# Fitting a nanobody to a DUF4352 domain

A tyrosine, with its broad ring and polar tip, sits among the strands of our target, a DUF4352 domain-containing protein from Eubacteriales. The binder is a 126-residue nanobody with binding loops CDR1, CDR2 and CDR3. All structures and binding effects here are computed, and none is measured.

Target: MLEKVGFELGEKKYVCISVRSTNGKPFDVTSAKYVLRNGEQEENLGTCEIMQKSDTETLLSALIQPMIKGGSYTLEFTYEIPPEILKHEVRIYVS

Starting nanobody: QVQLVESGGGLVQAGGSLRLSCAASGNIYAIFSGGWYRQTPGSQRELVATINMFTRGGAGNTNYVDSVKGRFTISGDNAKNTVYLQMSSLKPEDTAVYYCNLGAFFAGTLGSDDYWGQGTQVTVSS

Predicted starting complex, target first:
Amino acid sequence: MLEKVGFELGEKKYVCISVRSTNGKPFDVTSAKYVLRNGEQEENLGTCEIMQKSDTETLLSALIQPMIKGGSYTLEFTYEIPPEILKHEVRIYVS
Amino acid sequence: QVQLVESGGGLVQAGGSLRLSCAASGNIYAIFSGGWYRQTPGSQRELVATINMFTRGGAGNTNYVDSVKGRFTISGDNAKNTVYLQMSSLKPEDTAVYYCNLGAFFAGTLGSDDYWGQGTQVTVSS
Repeated sequence: MLEKVGFELGEKKYVCISVRSTNGKPFDVTSAKYVLRNGEQEENLGTCEIMQKSDTETLLSALIQPMIKGGSYTLEFTYEIPPEILKHEVRIYVS
Repeated sequence: QVQLVESGGGLVQAGGSLRLSCAASGNIYAIFSGGWYRQTPGSQRELVATINMFTRGGAGNTNYVDSVKGRFTISGDNAKNTVYLQMSSLKPEDTAVYYCNLGAFFAGTLGSDDYWGQGTQVTVSS
């Protein structure tokens, strides 16, 4: 299921994803970054804020301000839990 | 519905202390920022203190207006969805209505929003 977040044009706010351990073992996200795209065009990118909620759950957050009303926005997270490099995508709607 | 409840205000003599609490209820998943503001009649609302609650941006990310540095301490507890303002060495000029502001994520959504409390009166008598 594709996740969606709504923005009003000009809003600047955080979008987060939750990374959870499926086997109950603690983990550490050592880096996380994001790319905001409208179609194939990269509009904004940066380093995520990281909030460890528990030993087995970490939030990754991107501060974005989509500048084009409507559109085919996607927000891609890339994060590392060594040796793995993992990705997750969120759809963004701008009204 | 998310509601913020400020508490801990009241009347105190100069030199005294108060601890304000701002607790969020409802569908809050996590608080990533908090702030305290104050306002006197006829003035604009003034920033007093802010805190960034992201763990990697953590302990160095508080900010205070100069007039309260060394006397006020902002802190947060994400397990309780609460932000605090410890006020010490209170002065009559600290008298104001204090408002909290929280930046948070909703349970079941990925987007953030910010929320304001209704205010709590702090009165410092000489």

Numbering is sequential along each chain rather than by an antibody scheme. Mutations are always in the binder, whose starting version has no reliably predicted placement on the target.

## 1. Y29R, F54R, F105H, G111T

Problem: With Y29R (CDR1), F54R (CDR2), F105H and G111T (CDR3), is the binder predicted to become less sticky?

Solution: Yes, less sticky, so the start remains the running best. Neither version docks convincingly, leaving no contacts to explain the difference.

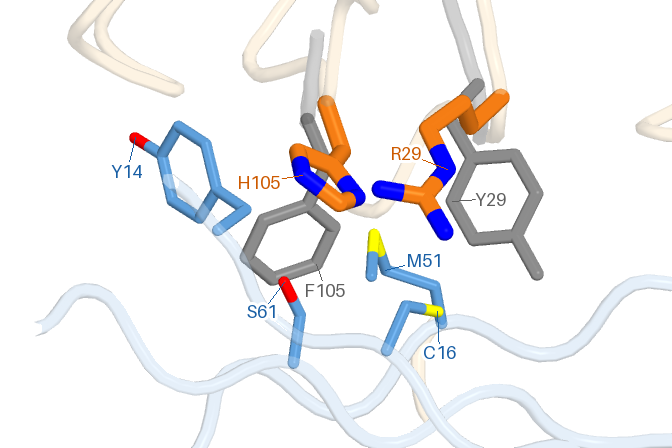
Y29R and F105H near target Y14, C16, M51 and S61, old binder overlaid on the new pose, with old side chains gray, new ones orange and target residues blue. Throughout, dashed lines are the polar contacts of just the one model drawn; some don't hold up in repeat predictions, and the text doesn't count them.

## 2. A104V

Problem: Is predicted binding impaired by A104V in CDR3?

Solution: Not at all; it is greatly enhanced, and V104 is carried forward. The binder now finds a credible pose, yet V104 makes no consistent target contact. Its branched side chain may help indirectly by shaping the loop.

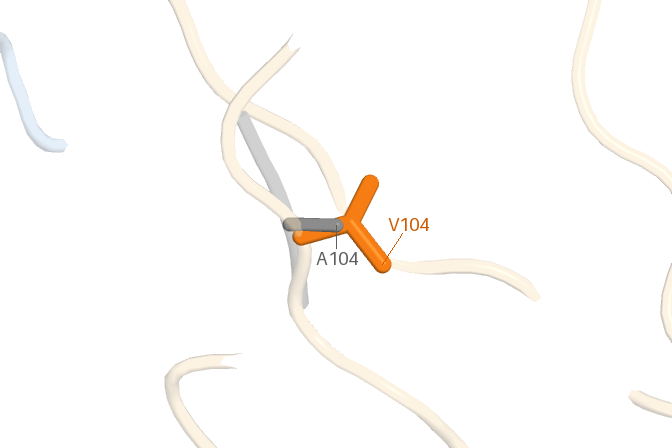
A104V, with no target residue close enough to draw.

## 3. A30W, F32I

Problem: Is complex formation favoured or disfavoured by A30W and F32I in CDR1?

Solution: Strongly disfavoured in the model, so both are dropped. Binder A30 grazes target M51, K53 and L59, while binder F32 rests against target Y14. The variant loses its defined pose, perhaps through tryptophan's bulk, the missing phenylalanine ring, or both.

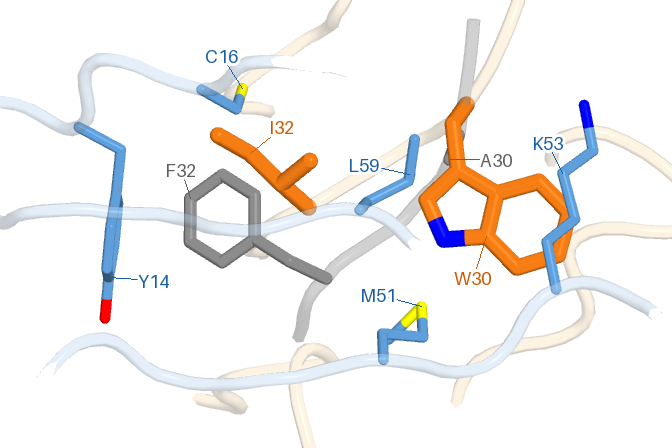
A30W and F32I with target Y14, C16, M51, K53 and L59.

## 4. G103K

Problem: Does G103K in CDR3 give the target a stronger partner than the running best?

Solution: No, a far weaker one is predicted, and glycine stays. G103 has no lasting target contact, yet lysine leaves the placement uncertain. The loop may need glycine's small size or flexibility.

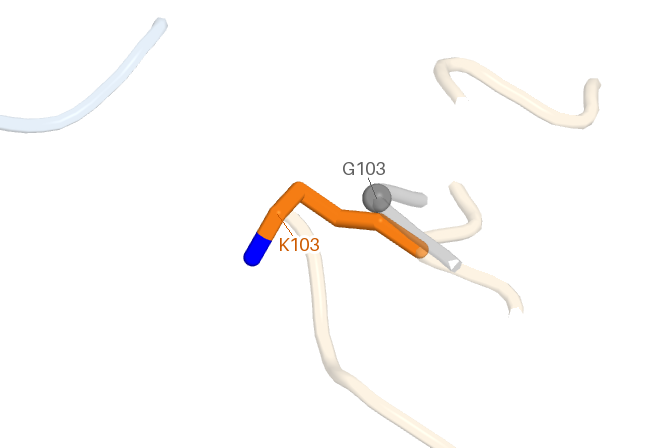
G103K, with no target residue within drawing range.

## 5. A30V

Problem: Does A30V in CDR1 make the binder less sticky?

Solution: Yes, much less by prediction, so it is set aside. Valine presses against target M51 and L59, which alanine only brushes, and binder S112 gains a backbone hydrogen bond with target Y14. However, binder Y29 loses its packing on target S18 and its backbone bond to K53, and binder F105 leaves target L59. In this setting, the closer fit seems to unsettle other contacts.

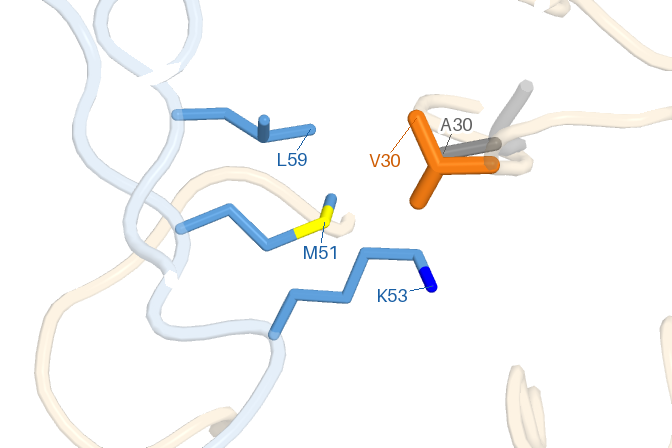
A30V with target M51, K53 and L59.

## 6. F105Y

Problem: Is binding impaired by F105Y in CDR3?

Solution: No, predicted binding is roughly preserved, and the running best stands. Both rings lie against target Y14, C16 and L59. Tyrosine trades packing on target S61 for a hydrogen bond, while binder F54 loses target M51, so gains and losses may cancel.

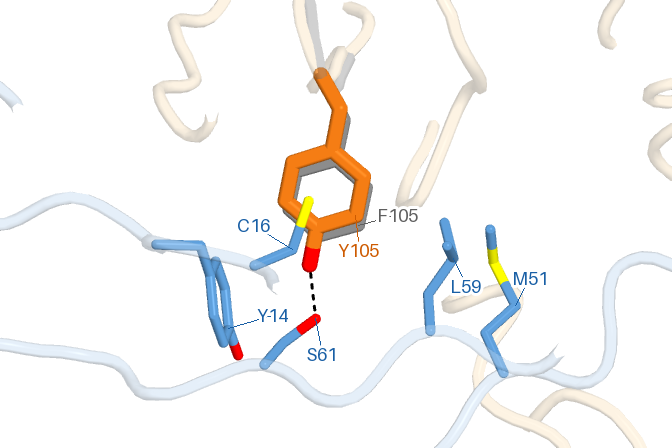
F105Y with target Y14, C16, M51, L59 and S61.

## 7. S112F

Problem: Is complex formation favoured or disfavoured by S112F in CDR3?

Solution: Heavily disfavoured in the calculation, so serine stays. It nestles against target Y14 and hydrogen-bonds to its backbone. Phenylalanine, bulky and lacking a hydroxyl, yields no dependable pose.

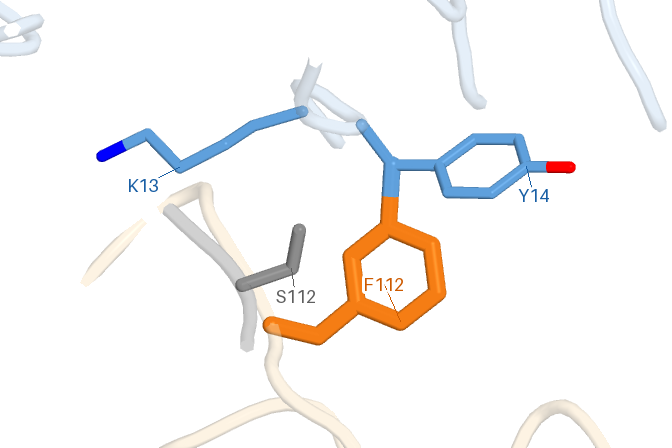
S112F with target K13 and Y14.

## 8. Y29F, L110A

Problem: Do Y29F in CDR1 and L110A in CDR3 give the target a stronger partner?

Solution: No, a weaker one is expected, and neither is kept. Binder F29 still packs but lacks tyrosine's hydrogen bonds to target S18, R20 and E57. Binder L110 covers target E3, V5, C16 and V90 and pairs backbones with C16, whereas alanine sits against target F7 and K13. Either loss could matter.

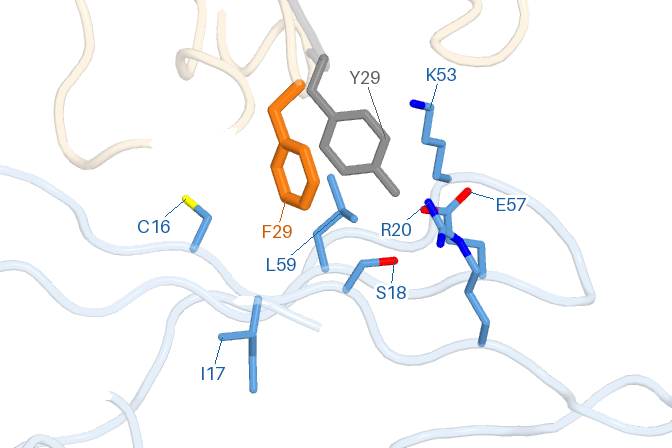
Y29F with target C16, I17, S18, R20, K53, E57 and L59.

## 9. S112N

Problem: With S112N in CDR3, does the binder become less sticky?

Solution: Yes, the model makes it less sticky, so serine remains. Asparagine keeps the bond to target Y14's backbone but loses the packing, and binder L110 loses its backbone pairing with target C16. Even a modestly larger side chain appears to disturb this stretch.

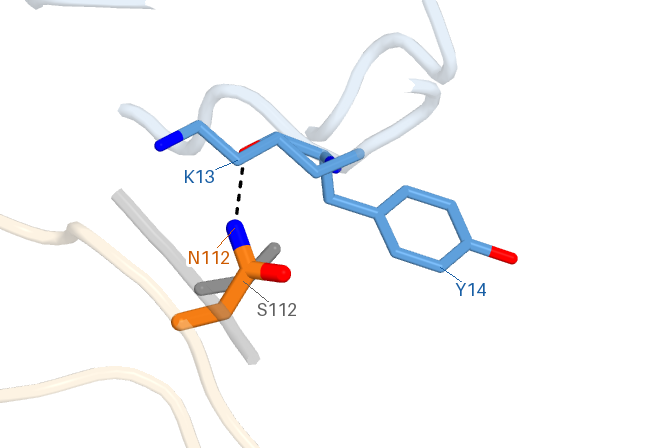
S112N with target K13 and Y14.

## 10. F32R, F105H

Problem: Is binding impaired by F32R in CDR1 and F105H in CDR3?

Solution: Yes, severely by prediction, and both are discarded. Both phenylalanines lean on target Y14, and their replacements leave no trustworthy pose. More polar side chains may suit this patch poorly, though their separate effects are unknown.

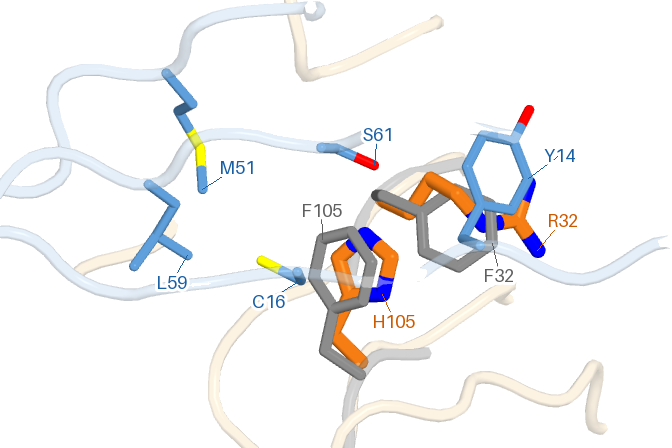
F105H and F32R with target Y14, C16, M51, L59 and S61.

## 11. N52S, G57S

Problem: Is complex formation favoured or disfavoured by N52S and G57S in CDR2?

Solution: Favoured in the model, and both join the running best. Neither position contacts the target steadily, before or after. Binder T55 gains a hydrogen bond to target I50's backbone, and binder F105 replaces F54 against target M51, suggesting that the loops resettle.

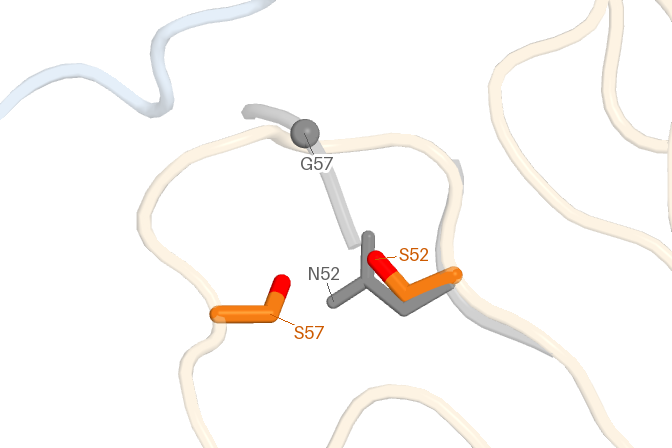
G57S and N52S, old binder overlaid on the new pose, with no target residue near enough to draw.

## 12. A30V, S33M, T109N, D113Y

Problem: Do A30V and S33M (CDR1) with T109N and D113Y (CDR3) give the target a stronger partner?

Solution: Yes, a stronger one is predicted, and all are kept. Binder V30 packs against target M51, binder M33 skims target Y14, and binder position 109 stays clear. D113Y gives up a salt bridge to target K13. Meanwhile, binder M53 reaches target M51, and binder T55 pairs backbones with target Q52. A30V fares badly alone in step 5, so context seems to matter, and no single mutation can take the credit.

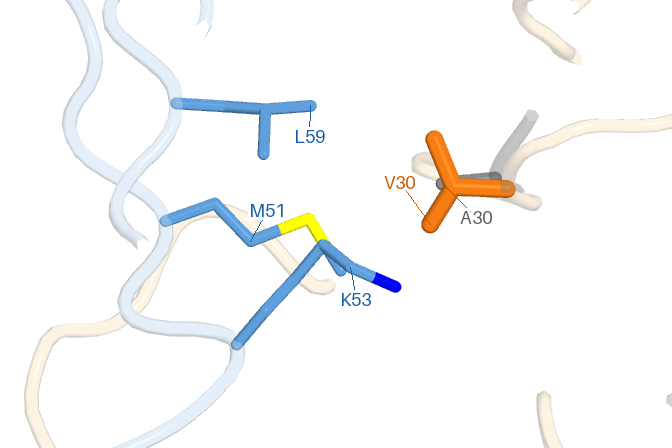
A30V with target M51, K53 and L59.

## 13. S112K

Problem: Does S112K in CDR3 make the binder less sticky?

Solution: Yes, far less in the prediction, so it is dropped. Serine now grips target Y14 through both backbone and side chain, while lysine leaves no settled pose. As with phenylalanine and asparagine, the likely trouble is size.

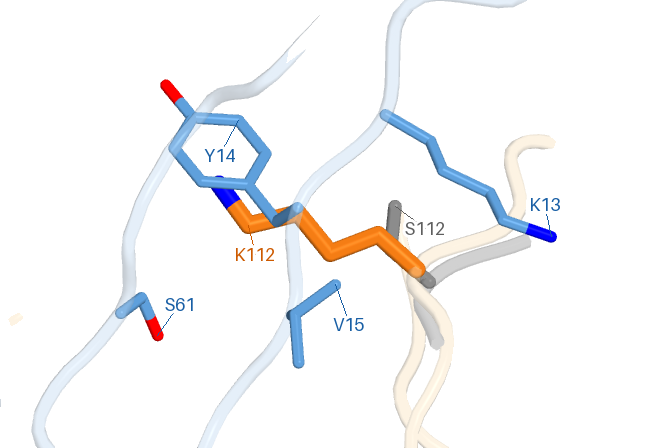
S112K overlaid on the earlier design's pose, with target K13, Y14, V15 and S61.

## 14. R56F, F105Y

Problem: Is binding impaired by R56F in CDR2 and F105Y in CDR3?

Solution: Yes, computed binding is impaired, and neither is adopted. Binder R56 hydrogen-bonds to the backbone of target V29 and T30, whereas phenylalanine only retains packing on target I50. Binder Y105 again bonds to target S61. Since F105Y alone is about neutral in step 6, R56F is the likelier cause.

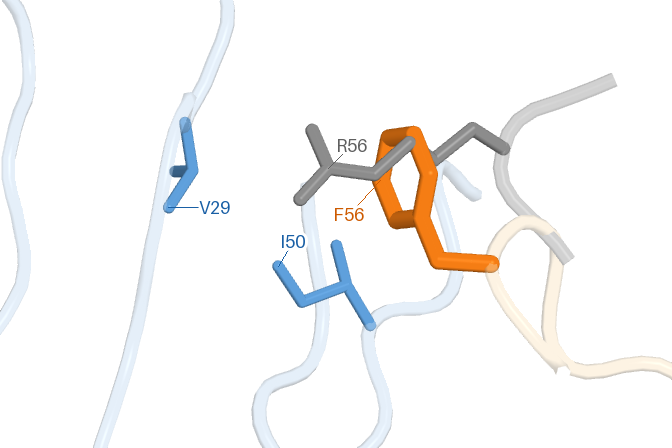
R56F with target V29 and I50, old binder overlaid on the new pose.

## 15. Y29D, F54R

Problem: Is complex formation favoured or disfavoured by Y29D in CDR1 and F54R in CDR2?

Solution: Strongly disfavoured by prediction, so the running best holds. Binder D29 forms a salt bridge with target K53 but forfeits tyrosine's bonds to target S18, R20 and E57. Binder R54 pairs backbones with target Q52 but loses phenylalanine's packing on target Y14, E49 and S61. Binder T55's backbone bonds vanish too, so the new polar contacts seem poor compensation.

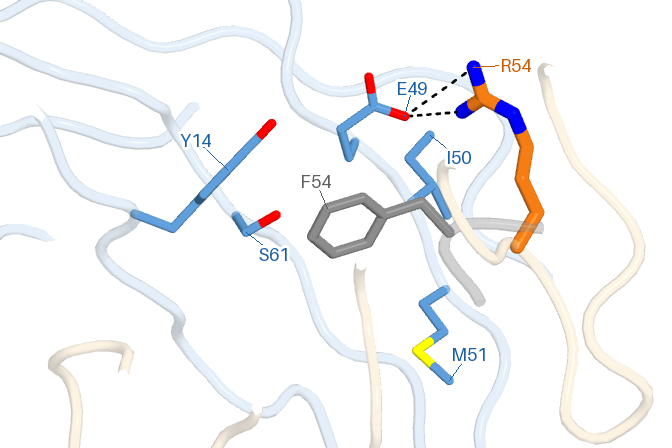
F54R with target Y14, E49, I50, M51 and S61.

## 16. G58R, F105W

Problem: Do G58R in CDR2 and F105W in CDR3 give the target a stronger partner?

Solution: No, a much weaker one is expected, and both are dropped. Binder position 58 has no regular target contact either way. Tryptophan extends the packing from target Y14 and C16 to L59 and S61, but binder T55 loses its bond with target Q52. These contacts do not readily explain so large a drop.

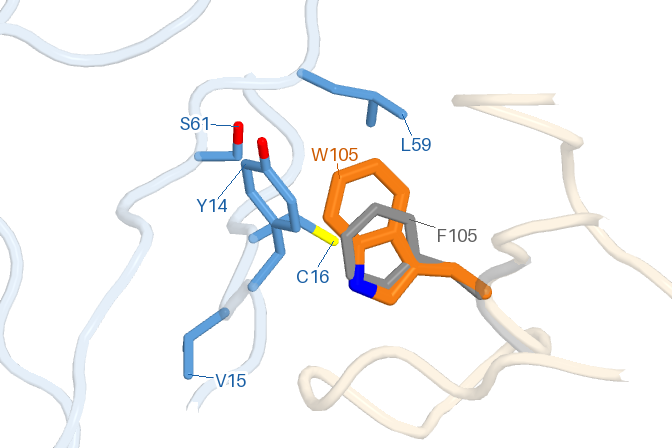
F105W with target Y14, V15, C16, L59 and S61.

## What this target wants

The best design comes from step 12 and carries A30V, S33M, N52S, G57S, A104V, T109N and D113Y. It has a confidently modelled interface and is predicted to bind far better than the start.

Final nanobody: QVQLVESGGGLVQAGGSLRLSCAASGNIYVIFMGGWYRQTPGSQRELVATISMFTRSGAGNTNYVDSVKGRFTISGDNAKNTVYLQMSSLKPEDTAVYYCNLGVFFAGNLGSYDYWGQGTQVTVSS

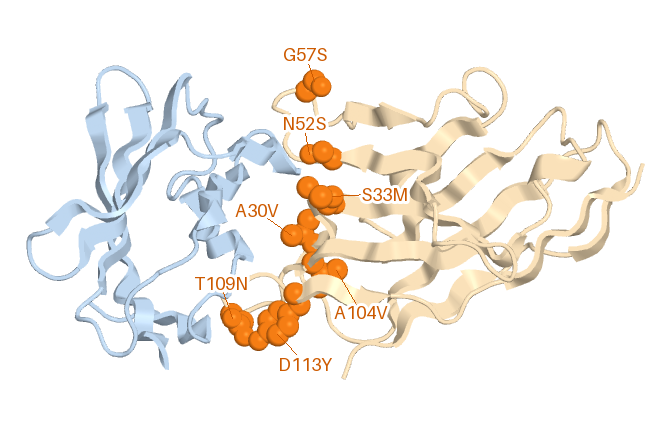
The final complex, with the target pale blue, the binder pale orange and side chains that differ from the start as orange spheres.

The predictions favour aromatic rings at binder positions 32, 54 and 105 around target Y14, with tyrosine tolerated at 105. They favour a small serine at binder 112 against Y14's backbone, and leucine at binder 110 over target V5 and V90. Binder Y29 supplies hydrogen bonds to target S18, R20 and E57, binder V30 and M53 cover target M51, and binder T55 and R56 bond to the target's backbone.

Away from direct contact, the models prefer valine at binder 104, glycine at 103, and the serines at 52 and 57 as a pair. They argue against larger residues at binder 112 and, from combined mutations only, against replacing the interface's aromatic rings with charged side chains.